Interviewer: The target is a bacterial tRNA-specific adenosine deaminase, with this sequence: MPPDDEKFMNEALLEAQKAAQIGEIPIGCVIVKDGEIIGRGHNLRESTNDPTAHAEIVAMREARKKISNWRLEGCEVYITLEPCPMCAAALIMAGVKRIVFGAPNRELGACGTVWDFPNDPGFDNHPLVKSGVLRERCEKILVDFMKSLRQQ

The starting binder is a nanobody: QVQLVESGGGLVQAGGSLRLSCAASRRFFDDLAMAWFRQAPGKEREFVAKIQAYTGRTTYGDSVKGRFTISRDKGKNTVYLQMDSLKPEDTAVYYCAALFPFLGDWDDDDADYWGQGTQVTVSS

Predicted starting complex, target first:
Amino acid sequence: MPPDDEKFMNEALLEAQKAAQIGEIPIGCVIVKDGEIIGRGHNLRESTNDPTAHAEIVAMREARKKISNWRLEGCEVYITLEPCPMCAAALIMAGVKRIVFGAPNRELGACGTVWDFPNDPGFDNHPLVKSGVLRERCEKILVDFMKSLRQQ
Amino acid sequence: QVQLVESGGGLVQAGGSLRLSCAASRRFFDDLAMAWFRQAPGKEREFVAKIQAYTGRTTYGDSVKGRFTISRDKGKNTVYLQMDSLKPEDTAVYYCAALFPFLGDWDDDDADYWGQGTQVTVSS
């Protein structure tokens, strides 16, 4: 079955909401294999004092436990904000099949906006990329979070 | 709350230098692109300089290239504008601004946060 991209992006948005509730920039990610979510994550940089604790990395750490493999071949990744270079490279090196994101990342987007790591010939894996899934909602959660900081 | 407070403005003779500072409140400073804008009386607000949140890449307005330098000290939550070779045409109120860089560009969107401004007056 083709993936239900909006369904899984809605799940990533639920993860993003968890990040907002704990004072993190609200970015969420789910990792799907064979139509089933095998990993979930949201931004935890502030909460864990870990500069690598991006939604994608957190979700990858969970997913590897379920498949007992550091490789994520056949997996599709849904992220509310376009991956940065760190996360894009991690996903590519893990062997993911497809990267789906909501909102473009205008400063650090590594999946087509600023850089295009999935299509870079220097990598030996070239996941398919789909952008803009539930983009307006993915942008709105970030805008709403930023507005809440103005009023604090 | 994100607050931006400019300082360092004043009166200076043409050919002189000034350094503006913009102190920002601490939370999420590392995630904000920072910029300087200026507005002379009767004129529209003009982009002066920008520094990106994560990469530190800088961009300058054409009228200030080569004379002004934007920089940032993340440890002090402060962005600076070093203004050299000042001209009477640089006379304006200078505003510090901040933007969450994920969704917008300074050239296309309003900044998310603005300071109160600091006056720079360059006499001939």

Where do they meet?

Designer: All structures and outcomes here are computed, and none has experimental confirmation. Numbering runs sequentially along each chain, with no antibody scheme. The modelled site includes the target's helical stretch from L142 to R150, its loop from P104 to L108, and G23, I25, R45, E46 and L81. All three of the nanobody's CDR loops reach it.

Interviewer: How does Y54->S, in CDR2, compare with the start?

Designer: It probably outperforms it, and becomes the best design so far. Serine keeps tyrosine's backbone hydrogen bond to the target's E107 and its contact with L108. In this model, its hydroxyl also bonds to E107, which may offset the contacts that the binder's Q52 and T55 lose there.

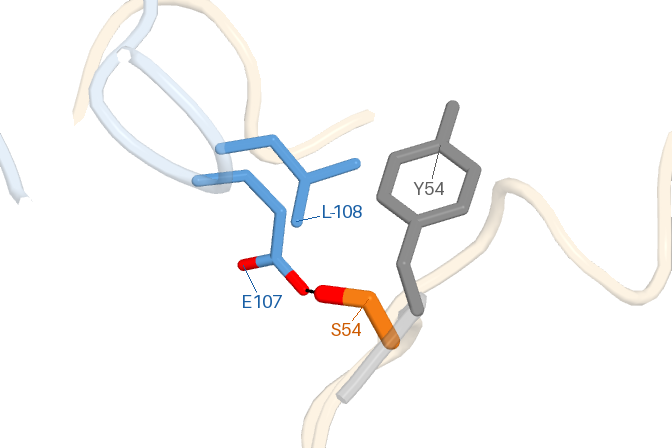
Y54->S beside the target's E107 and L108, with the old side chain gray, the new one orange and target residues blue. Each close-up shows one of several predicted models, with close polar atoms joined by dashes; the text goes by what most predictions agree on, which may be fewer bonds.

Interviewer: What does F102->Y, in CDR3, do to the interaction?

Designer: It is predicted to diminish it, so F102 stays. Both rings rest against the target's I25 and L81, with a backbone hydrogen bond to R106. Tyrosine also reaches N105, but its hydroxyl may be costly to bury beside those nonpolar side chains.

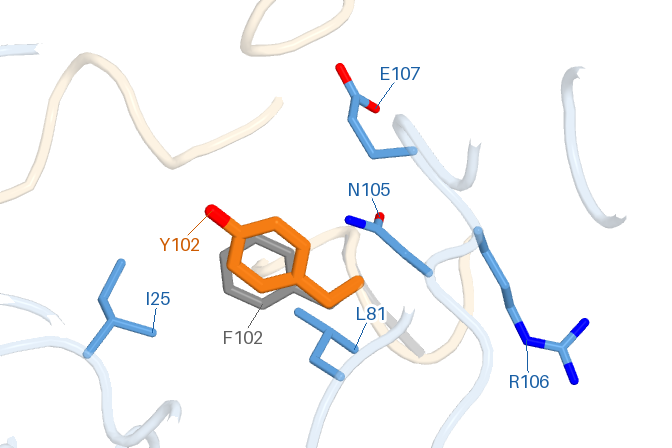
F102->Y with the target's I25, L81 and N105 to E107.

Interviewer: Is F28->Y, in CDR1, a neutral change?

Designer: No, it's predicted to be beneficial, and it carries forward. The ring still lies against the target's I25, F145 and L149, and gains a hydrogen bond to the backbone of G23. This hydroxyl finds a partner, which plausibly explains the gain.

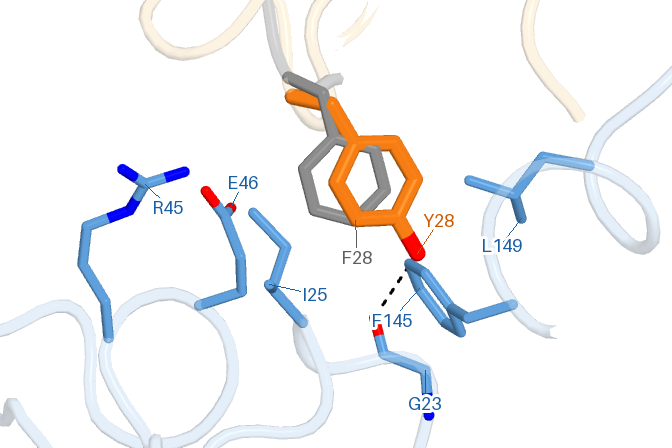
F28->Y among the target's G23, I25, F145 and L149.

Interviewer: Would L103->R, in CDR3, help or hurt?

Designer: Hurt, badly, in the prediction, so it's dropped. Leucine fits against the target's E139 and L142. Arginine leaves both, touches M146 instead and forms no salt bridge. A charged group seems poorly suited to this largely nonpolar helix face.

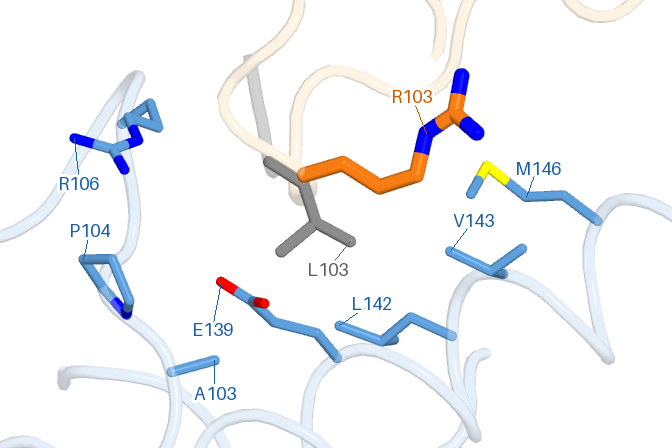
L103->R near the target's E139, L142, V143 and M146.

Interviewer: How does S54->N/F100->Y/L103->M/Y113->W compare with the best design so far?

Designer: It probably falls far short, and is set aside. No reliable bound arrangement emerges, so I can't describe new contacts. The changes disturb the binder's hold on the target's E107 loop and helix at once, including F100's packing against I25, M146 and L149. None can be singled out.

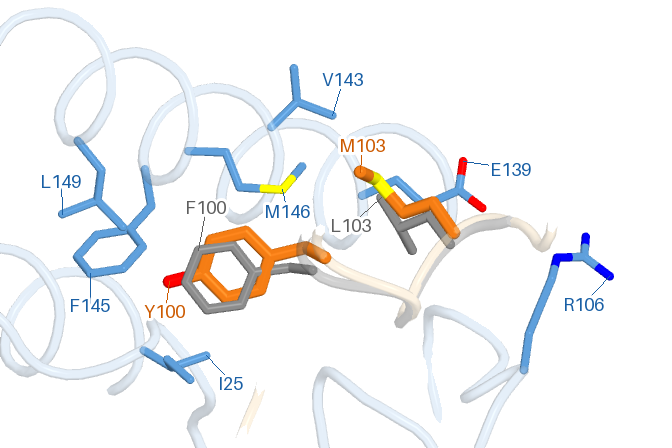
L103->M and F100->Y with the target's I25, E139, M146 and L149.

Interviewer: How does S54->Y alter the interaction?

Designer: The predicted interaction is greatly diminished, so serine stays. Tyrosine keeps the backbone bond to the target's E107 and restores the binder's Q52 and T55 contacts there, while its Q3 and R27 lose theirs elsewhere. The direction agrees with the first round, but the contacts don't explain the size.

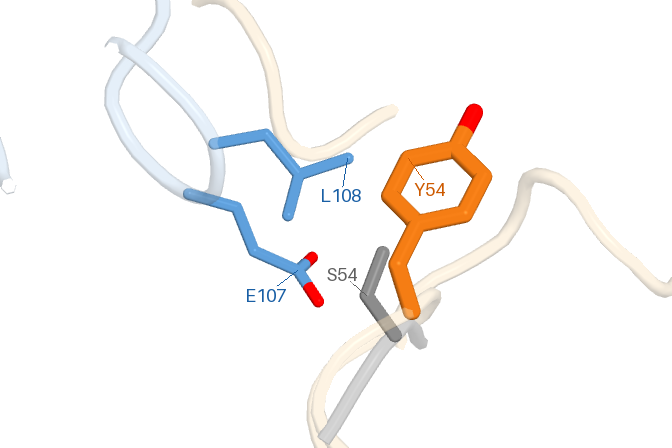
S54->Y beside the target's E107 and L108.

Interviewer: Is P101->G/D112->E/Y113->F, all in CDR3, neutral for binding?

Designer: No, it's expected to be beneficial, and all three carry forward. The longer E112 keeps the salt bridge to the target's R150 and lies along M146 and K147. F113 gives up a hydrogen bond to M146's backbone but packs against M146, L149 and R150. G101 only grazes E107, where proline made firm contact. Closer packing along the helix may be the reason, though this round can't divide the credit.

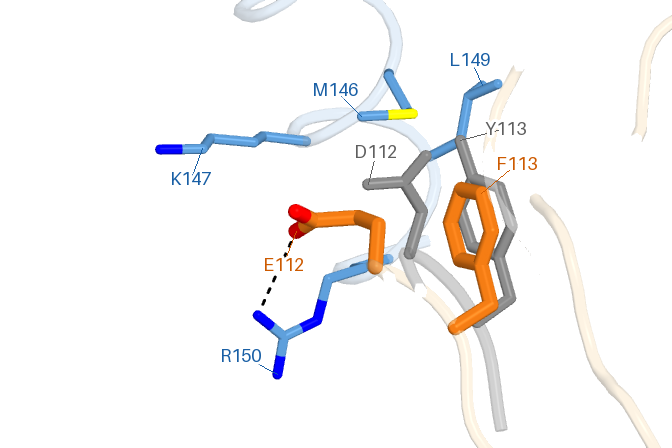
Y113->F and D112->E against the target's M146, K147, L149 and R150.

Interviewer: Would Y28->H/S54->G/F113->N help or hurt?

Designer: Hurt, by a large predicted margin, so none is kept. H28 retains the bond to the target's G23 but loses I25. G54 loses L108, and N113 holds M146 without L149 or R150. Each side chain shrinks, and the combined loss of packing is the likely cost.

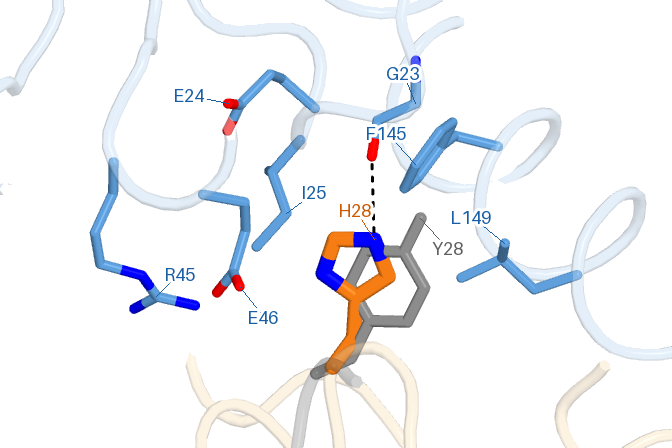
Y28->H among the target's G23, I25, F145 and L149.

Interviewer: How does S54->L/F102->D/D105->E measure up?

Designer: It probably underperforms the best design so far by a long way, and is discarded. L54 keeps serine's contacts, and the binder's E105, previously out of steady contact, just brushes the target's R106. D102 keeps L81 but loses I25, L142 and the backbone bond to R106. I suspect that charge replacing a ring in nonpolar surroundings, though it isn't tested alone.

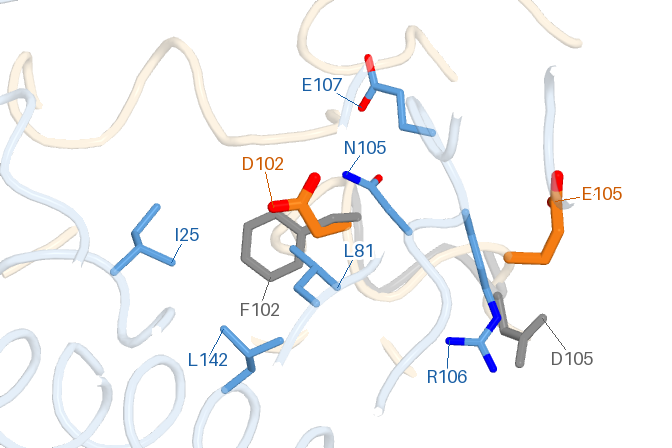
F102->D and D105->E near the target's I25, L81, R106 and L142.

Interviewer: What does S54->D/F102->Y/E112->D/F113->W do to the interaction?

Designer: It sharply diminishes it in the model, so nothing carries forward. D54 and W113 keep their predecessors' partners. Y102, already unfavorable alone, trades the target's L142 for N105. D112 loses K147 and the R150 salt bridge, retaining only M146. Either of those two changes could contribute.

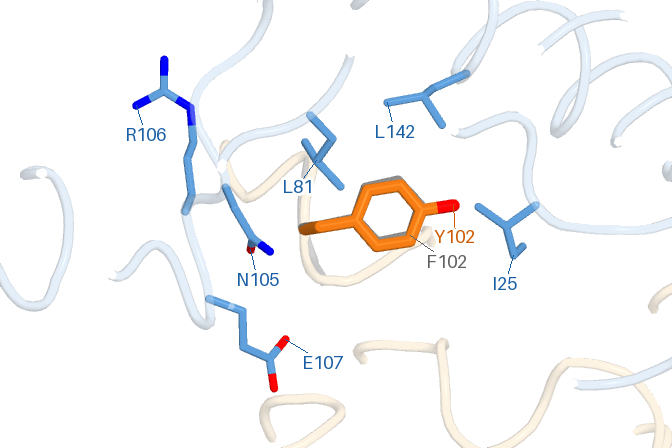
F102->Y with the target's I25, L81, N105 and L142.

Interviewer: Is D31->W/L99->G/F102->S/L103->N neutral?

Designer: No, it's predicted to be severely detrimental and is dropped. The model can't place this binder with confidence. The changes remove the charge that pairs with the target's R45, along with nonpolar side chains covering I25, L81, L142, V143 and M146. Too much may be lost at once.

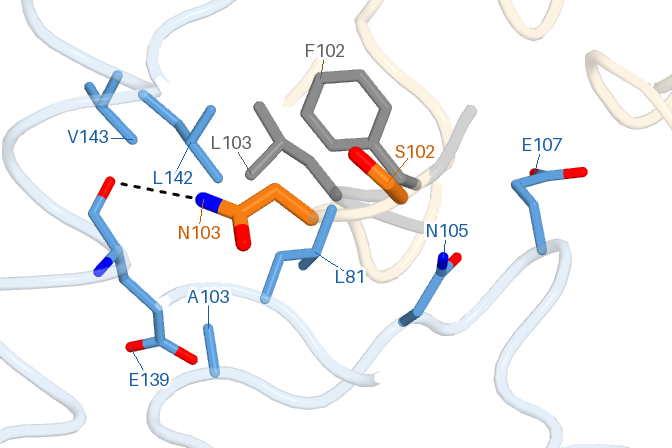
F102->S and L103->N near the target's L81, L142 and V143.

Interviewer: Would Y28->F/Q52->N/L99->M/W106->I help or hurt?

Designer: Help, according to the prediction, and this becomes the best design so far. F28 gives up the bond to the target's G23, keeps its packing and adds E46. N52 still touches E107, M99 still touches M146, and the binder's position 106 still has no steady contact. Its E112 gains a salt bridge to the target's K147. That may matter, but no single change earns the credit, and we can't say that phenylalanine beats tyrosine at 28.

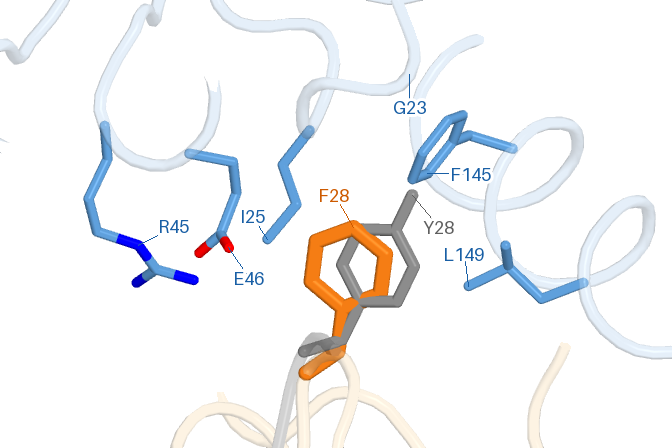
Y28->F among the target's G23, I25, E46, F145 and L149.

Interviewer: How does L103->D compare?

Designer: It probably underperforms by a wide margin, so leucine stays. Leucine now covers the target's L142, V143 and M146, whereas aspartate yields no dependable complex. With both charges faring badly here, I infer that this patch needs nonpolar cover.

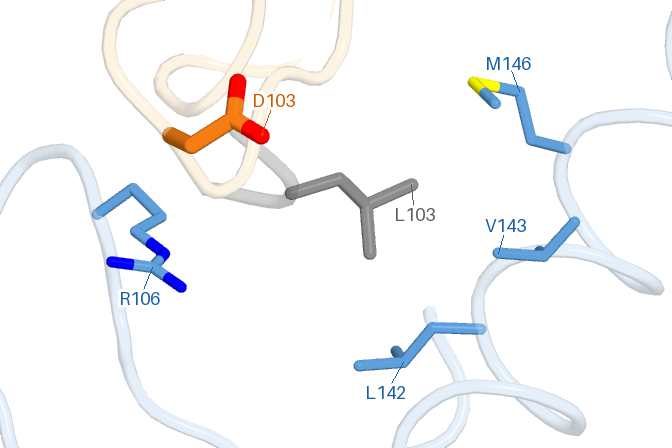
L103->D, laid onto the earlier design's pose, beside the target's R106, L142, V143 and M146.

Interviewer: How does S54->D/T55->L/G104->K/F113->Y alter the interaction?

Designer: It's predicted to diminish it, and isn't kept. L55 gains a backbone bond to the target's E107 and contacts with L108 and W115. Y113 regains the bond to M146's backbone, and K104, like glycine, hardly meets R106. However, D54 puts a negative charge near E107, the binder's E112 loses its K147 salt bridge, and its F100 loses I25. Those costs may outweigh the gains.

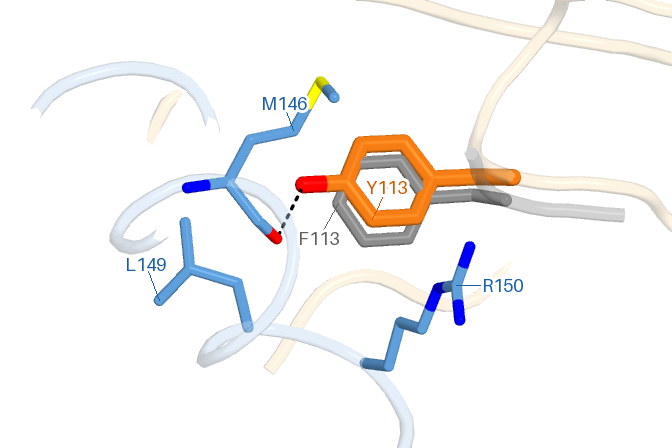
F113->Y against the target's M146, L149 and R150.

Interviewer: Is E112->D neutral?

Designer: No, it's strongly detrimental in the prediction, so glutamate stays. Glutamate pairs with the target's K147 and R150 and packs along both. Aspartate, one carbon shorter, keeps the R150 salt bridge and adds a backbone bond there, but loses K147. The binder's M99 also leaves M146. Reach seems to matter as well as charge.

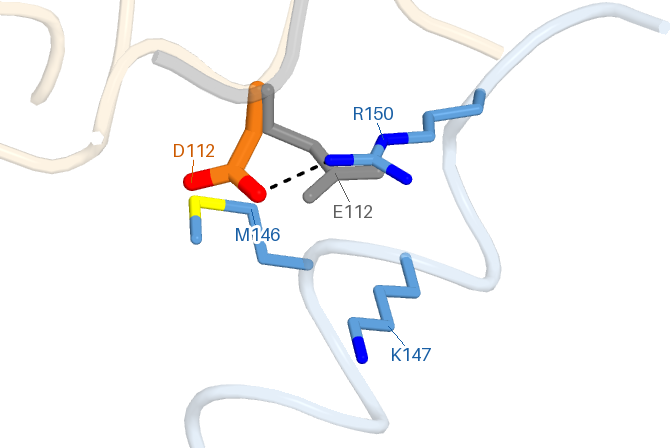
E112->D with the target's M146, K147 and R150.

Interviewer: Which design comes out best overall?

Designer: The one from round twelve, predicted to be far better than the start, with a confidently modelled interface. It carries Q52->N/Y54->S/L99->M/P101->G/W106->I/D112->E/Y113->F, with position 28 back at phenylalanine.

Its sequence is: QVQLVESGGGLVQAGGSLRLSCAASRRFFDDLAMAWFRQAPGKEREFVAKINASTGRTTYGDSVKGRFTISRDKGKNTVYLQMDSLKPEDTAVYYCAAMFGFLGDIDDDDAEFWGQGTQVTVSS

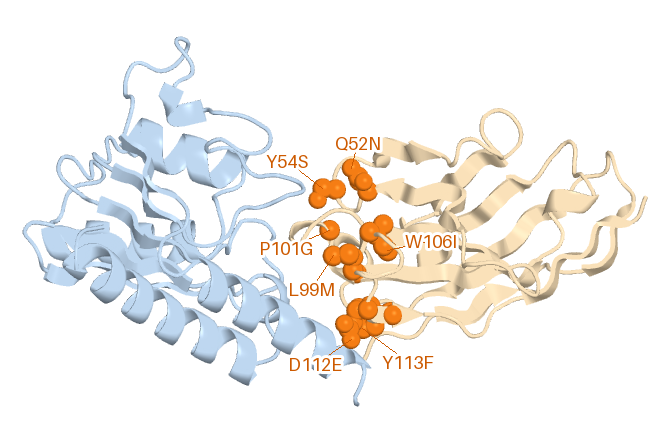
The whole final complex, with the target pale blue, the binder pale orange and side chains that differ from the start as orange spheres.

Interviewer: What does this target want from a binder?

Designer: The predictions favor a nonpolar core. The binder's F28, F100 and F113 cover the target's I25 and the helix face from F145 to R150, and either phenylalanine or tyrosine appears in improved designs at 28. Phenylalanine is preferred over tyrosine at 102, against the target's I25, L81 and L142, and leucine suits 103, against L142, V143 and M146.

Around that core, they favor glutamate at the binder's 112, long enough to reach the target's K147 and R150, and serine at 54, beside E107. The binder's D31 pairs with the target's R45, though it is never changed alone. They disfavor charge at 103, tyrosine at 54 or 102, and aspartate at 112. Less certainly, since these changes come only in groups, they argue against small polar replacements for the core rings and an acid at 54.